# Mutating a minibinder against a Coniochaeta DUF4267 protein

Target, a DUF4267 domain-containing protein from Coniochaeta: MPYLQPSTWRILGLSVGAGYAGFGVWMALFPRHAAKTIFGYEGPESTEAGKMVSLLHQLLGSRDLTLAATIFIFLYRRQEKAAGMVIVSGTTLCYADAIGIYVRRGFAPALQLFTGASIWAAVGFGLMSSTTERVIKVT

Starting design, a 69-residue minibinder: NDDDDELYNRLGPDDRRAVRLVAKFFKFFFGDFLKYFYYKEYGEDIDDDELEEALVRFFLRLAYFFDDR

Folding the sequences together gives this model.
Amino acid sequence: MPYLQPSTWRILGLSVGAGYAGFGVWMALFPRHAAKTIFGYEGPESTEAGKMVSLLHQLLGSRDLTLAATIFIFLYRRQEKAAGMVIVSGTTLCYADAIGIYVRRGFAPALQLFTGASIWAAVGFGLMSSTTERVIKVT
Amino acid sequence: NDDDDELYNRLGPDDRRAVRLVAKFFKFFFGDFLKYFYYKEYGEDIDDDELEEALVRFFLRLAYFFDDR
Repeated sequence: MPYLQPSTWRILGLSVGAGYAGFGVWMALFPRHAAKTIFGYEGPESTEAGKMVSLLHQLLGSRDLTLAATIFIFLYRRQEKAAGMVIVSGTTLCYADAIGIYVRRGFAPALQLFTGASIWAAVGFGLMSSTTERVIKVT
Repeated sequence: NDDDDELYNRLGPDDRRAVRLVAKFFKFFFGDFLKYFYYKEYGEDIDDDELEEALVRFFLRLAYFFDDR
């Protein structure tokens, strides 16, 4: 297997951060559209249940934005190992989402998210492995 | 556009491939949302090829911003 350069792993890590930012913005600013498209919510939007779905998606979006910001901060500070650890640990919520999508939308969309989450986990492990240089200046 | 093409060509082959790959991945998962947002903002549908190239430019600029290049 050919080695990937550290710059390549950084590009892949930035894409994961952008992915969480994308989901975060989608859910926070367009919660009704996100609920329908991602999770298959078809209920009326004006009911108490619909309003609660909107609120919960906005809260989910804020969590995804927090993950995105964390990933971007670590990559900006050249802390690729820390960014990779956040990405790997963050995939637990992606796999949980895949289970919810399976229940609501069926096997095919759940498999798509499961596959995407696994790719993100591989990116996270790659970032953790790419930090062989130590930024310790003796003297 | 011509500036973006120059920045793209300055990348190594693996980095160029990675930028294109992440744009395709983003399009696959966010394509419907991005087309929805584009239509609401501009009143026009964006086609898949235009969306992919916009995403390539987005990730290109993001990568350079984080690399100070």

The site was a largely nonpolar, helical surface of the target. The binder's second helix ran from target Ser7 and Thr8, past Gly19, to Trp26, Phe30 and His33, also touching the stretch from Gln112 to Trp120. Its third helix reached target Leu14, Tyr76 and their neighbours.

Nothing was measured in a laboratory: all structures and outcomes were computed. Each variant was compared with the working design, the best one up to that point.

## 1. F33V and Y36I

Binder Phe33 had packed on target Trp26 and Phe30, and binder Tyr36 on Phe30 and His33. Predicted affinity was lower with this pair of mutations. Val33 kept only Trp26 and Ile36 had no steady contact, suggesting that short, branched side chains could not span this aromatic patch.

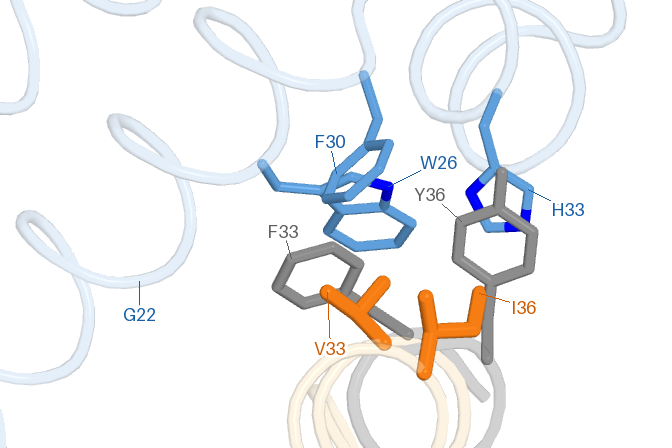
F33V and Y36I near target Trp26, Phe30 and His33, with old side chains gray, new ones orange and target residues blue. Only one of the repeated predictions is pictured each time, with dashes for its possible hydrogen bonds; the discussion ignores those that don't recur across predictions.

## 2. D14E and D15N

Binder Asp14 had grazed target Thr8, while Asp15 hydrogen-bonded to Ser7 and Thr8. The changes were predicted to strengthen binding, and both entered the working design. Glu14 packed on Thr8, and Asn15 retained bonds to both target residues. Longer reach at 14 or the removal of charge at 15 may have helped.

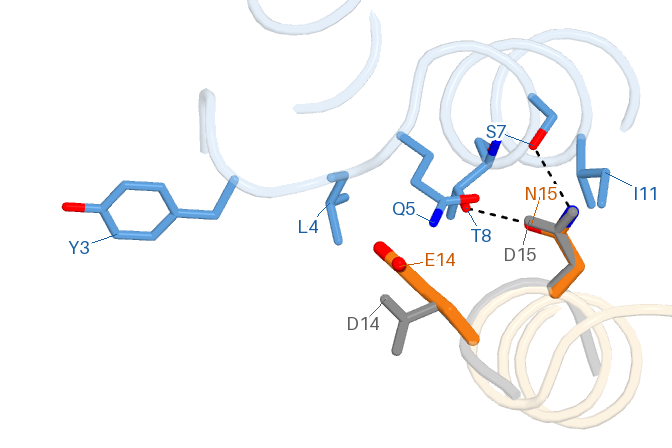
D14E and D15N beside target Gln5, Ser7, Thr8 and Ile11.

## 3. N15D and Y38F

Binder Asn15 had bonded to target Ser7 and Thr8, whereas Tyr38 had no steady partner. This variant was predicted to impair binding. Asp15 regained a bond to the Thr8 backbone and Phe38 stayed off the interface, so the contacts did not explain the loss. A neutral residue may suit position 15 better, although Y38F could have contributed.

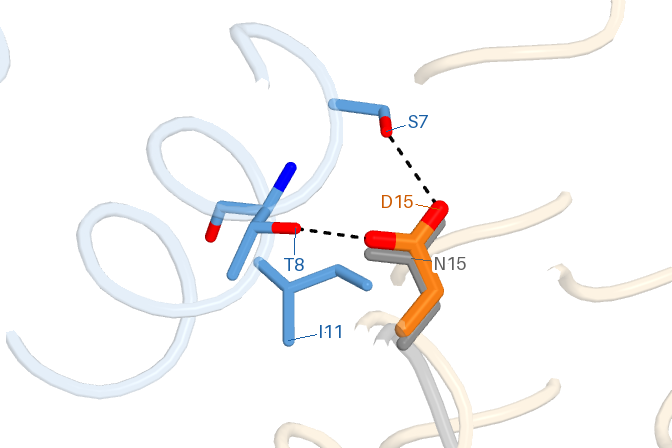
N15D with target Ser7, Thr8 and Ile11.

## 4. N15Q and V22Y

Besides its hydrogen bonds, binder Asn15 had packed on target Ile11, and Val22 lay against Ser15. Predicted affinity was far lower. No reliable bound arrangement emerged, leaving the cause uncertain. Tyrosine may have crowded the space at 22, or glutamine may have overshot the polar partners of position 15.

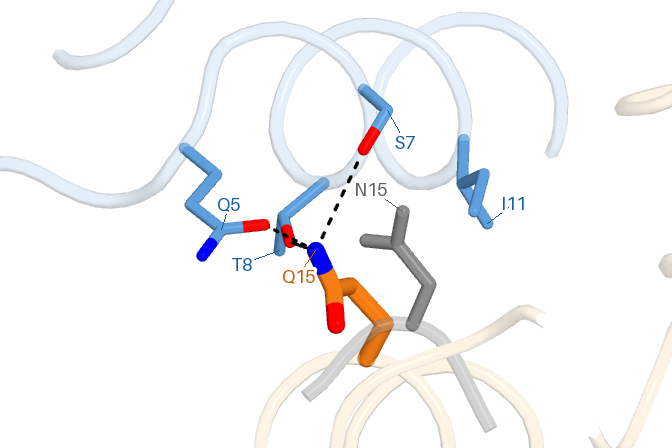
N15Q near target Ser7, Thr8 and Ile11.

## 5. F25K and D68W

Binder Phe25 had rested on target Gly116, Ile119 and Trp120, and Asp68 formed a salt bridge with Arg134. Together, the mutations were predicted to weaken binding. Lys25 found no lasting contact, and Trp68 only brushed target Arg78 and Arg134. A charged side chain was probably a poor substitute for a ring on that nonpolar surface, though the lost salt bridge may also have mattered.

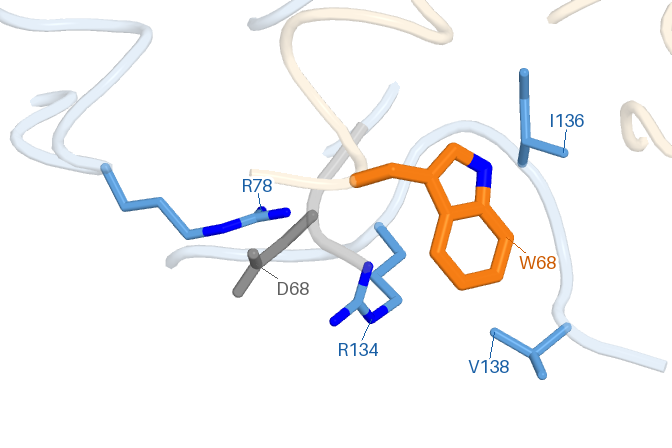
D68W near target Arg78 and Arg134.

## 6. F25Y and F37A

Binder Phe25 had covered the target surface around Gly116, and Phe37 touched target Phe30. Predicted affinity came out lower. Tyr25 preserved the packing and added hydrogen bonds to Trp120 and the Gly116 backbone, but Ala37 lost hold of Phe30. The new bonds may not have repaid the cost of burying a hydroxyl or of removing the ring at 37.

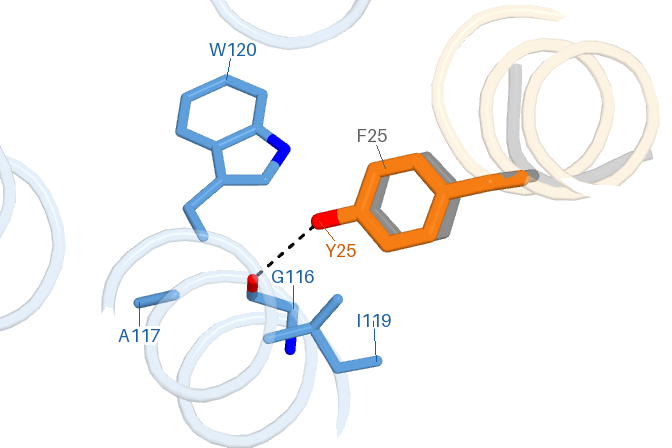
F25Y against target Gly116, Ile119 and Trp120.

## 7. E14V and F59Q

Binder Glu14 had contacted target Thr8, and Phe59 had packed on Ser15 and Ala18. The pair was predicted to impair binding severely, and the complex could not be modelled with confidence. Glutamine plausibly left those small target residues without nonpolar cover, but valine, which fits helices poorly, may have shared responsibility.

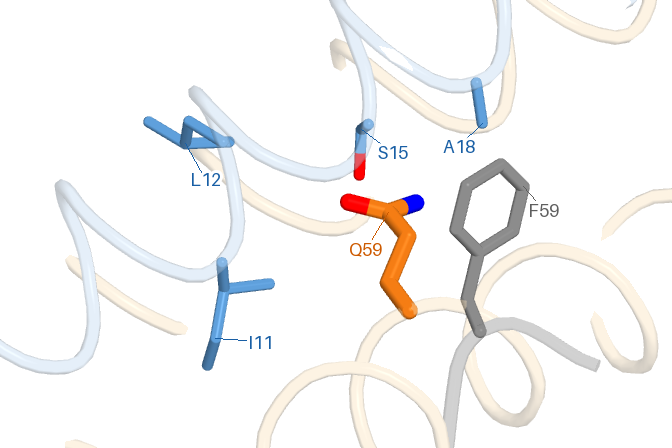
F59Q near target Ser15 and Ala18.

## 8. E14F and F29I

Binder Glu14 had leaned on target Thr8, and Phe29 on Gln112 and Gly116. Here predicted affinity was much lower. Phe14 still met Thr8, but Ile29 touched target Phe23 in place of the former partners. Glycine leaves room on a helix surface that a flat ring can fill, and isoleucine probably filled it less well, though its effect was not isolated.

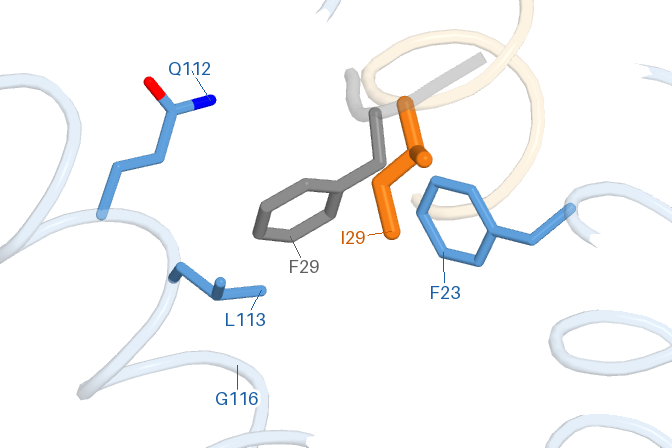
F29I among target Phe23, Gln112 and Gly116.

## 9. N1S and Y36F

Binder Asn1 had no stable target contact, while Tyr36 packed on target Phe30 and His33. These mutations were predicted to improve binding and were both carried forward. Ser1 remained free, and Phe36 kept the same partners. The ring thus seemed sufficient without its hydroxyl, but the contacts offered no clear reason for the gain.

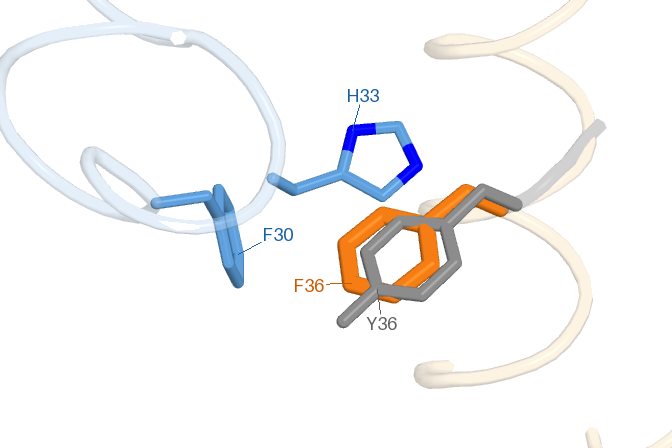
Y36F beside target Phe30 and His33.

## 10. F58W and F66N

Binder Phe58 had only skimmed target Ala18, whereas Phe66 nestled among Leu14, Phe72, Leu75 and Tyr76. The variant was predicted to weaken binding greatly. Trp58 packed on Ala18, and Asn66 kept a backbone hydrogen bond to target Arg10, but of the nonpolar cluster it touched only Leu14. Losing that hydrophobic packing was the likelier cause.

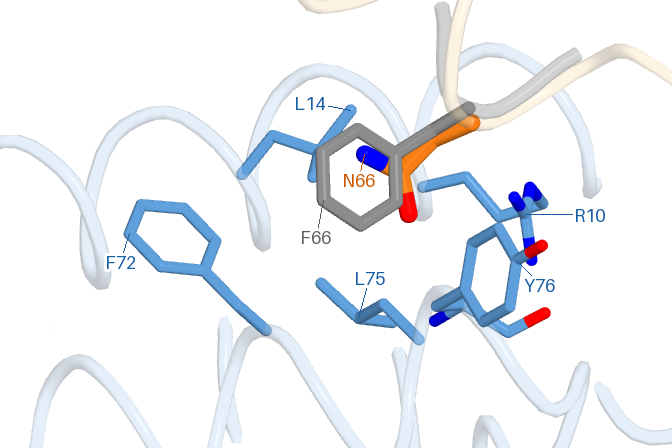
F66N with target Arg10, Leu14, Phe72, Leu75 and Tyr76.

## 11. K40N and D68W

Binder Lys40 had lain against target Phe30, and Asp68 had no steady contact in this working design. The result was lower predicted affinity. Asn40 scarcely reached Phe30, and Trp68 gained no partner. Lysine's long aliphatic stem may have provided packing that asparagine could not.

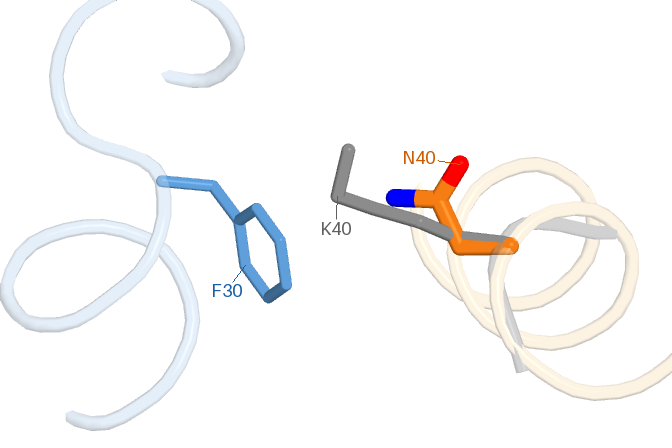
K40N next to target Phe30.

## 12. L21F and F26H

Binder Leu21 had lacked a consistent contact, and Phe26 had packed on target Ala18 and Gly19. Predicted affinity was higher, and the working design took on both mutations. Phe21 reached target Leu12 and Ile119, while His26 stayed on Ala18 and hydrogen-bonded to Ser15, including its backbone. Added nonpolar coverage, a polar ring matched to a serine, or both could explain the gain.

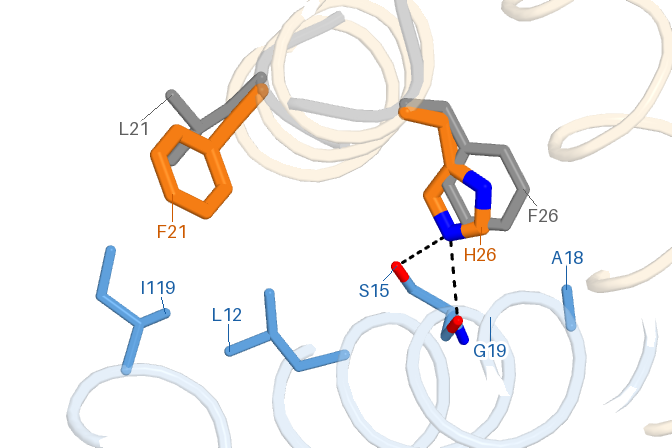
L21F and F26H with target Leu12, Ser15, Ala18 and Ile119.

## 13. F30H and F59D

Binder Phe30 had spanned target Gly19, Gly22, Phe23 and Trp26, and Phe59 had covered Ser15 and Ala18. The substitutions were predicted to impair binding. His30 bonded to the backbone of Gly19 and Phe23 but lost Trp26, and Asp59 held no steady contact. Binder Glu14 also lost contacts with target Leu4 and Gln5. The new bonds apparently did not make up for the missing packing.

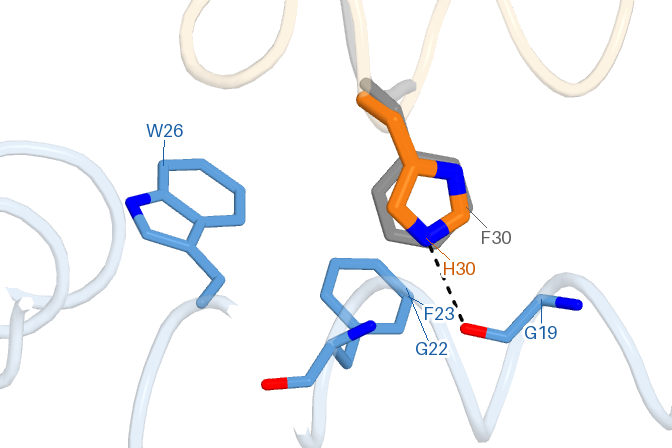
F30H against target Gly19, Gly22, Phe23 and Trp26.

## 14. F37K and F66T

Binder Phe37 had touched target Phe30, and Phe66 had occupied the cluster around Leu14. Predicted affinity was lower for this variant. Lys37 still packed on Phe30, but Thr66, like Asn66, kept Arg10 and Leu14 while losing Phe72, Leu75 and Tyr76. This again suggested that position 66 needed a large nonpolar side chain.

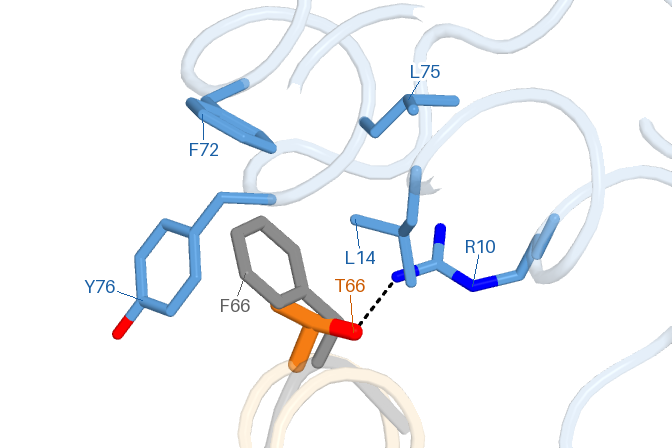
F66T with target Leu14, Phe72, Leu75 and Tyr76.

## 15. V19M and F36V

Binder Val19 had packed on target Ile11, and Phe36 on Phe30 and His33. The two changes were predicted to weaken binding. Met19 maintained the Ile11 contact, whereas Val36 lost both partners. As with isoleucine, a branched side chain at 36 seemed too short to replace the ring.

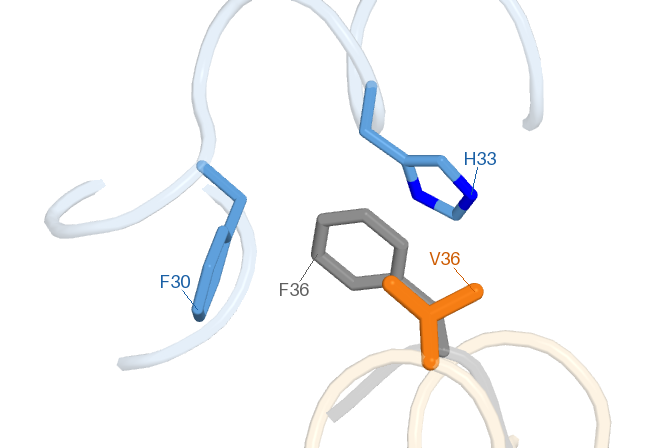
F36V near target Phe30 and His33.

## 16. E14L and F58M

Binder Glu14 had packed on target Leu4, Gln5 and Thr8, hydrogen-bonding to the latter two, while Phe58 lightly touched Ala18. Predicted affinity was essentially unchanged, and the working design was retained. Leu14 kept only Leu4, and Met58 had no steady contact. The glutamate's hydrogen bonds therefore appeared dispensable, unless the two mutations offset each other.

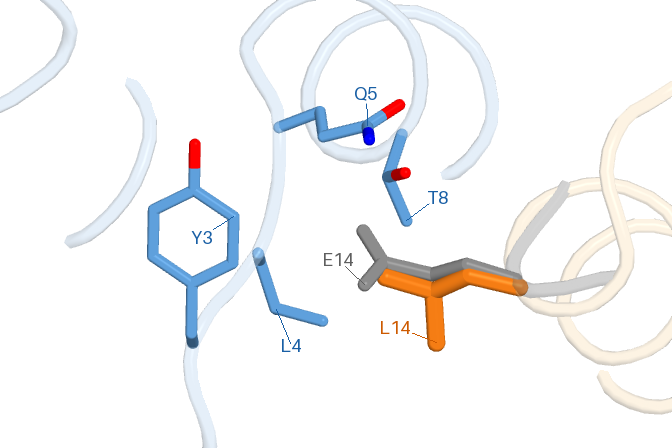
E14L beside target Leu4, Gln5 and Thr8.

## The final design and the target's preferences

The best design came from variant 12 and carried N1S, D14E, D15N, L21F, F26H and Y36F. Its interface was modelled confidently, and its predicted affinity was far higher than that of the starting design.

Final sequence: SDDDDELYNRLGPENRRAVRFVAKFHKFFFGDFLKFFYYKEYGEDIDDDELEEALVRFFLRLAYFFDDR

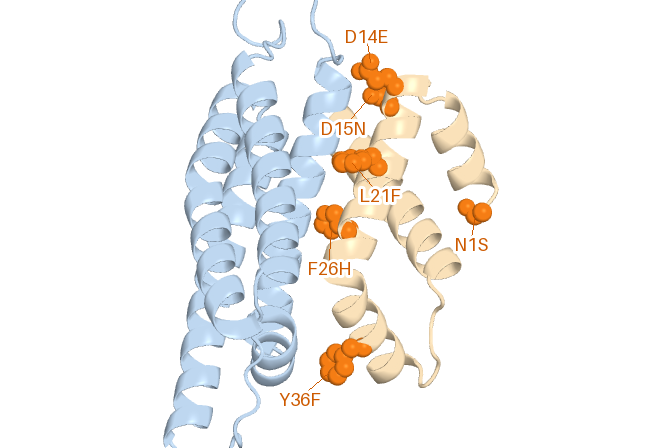
The final complex, with the target pale blue, the binder pale orange and side chains that differ from the start as orange spheres.

Because mutations came in pairs, preferences at single positions remained inferences. The predictions favored broad aromatic coverage: binder Phe25 and Phe29 over target Gly116, binder Phe30 over Gly19 and Gly22, Phe59 over Ser15 and Ala18, and Phe66 against Leu14, Phe72, Leu75 and Tyr76. They also favored rings at binder positions 33 and 36, and possibly 37, around target Phe30, and one at 21 reaching Leu12 and Ile119.

Polar side chains were favored where the target offered hydroxyls, with binder Asn15 at Ser7 and Thr8 and His26 at Ser15. Binder position 14 appeared to accept either glutamate or leucine. The predictions argued against exchanging the main packing rings for short, branched or charged residues, possibly against added bulk at 22, and against giving up nonpolar contact merely to gain hydrogen bonds.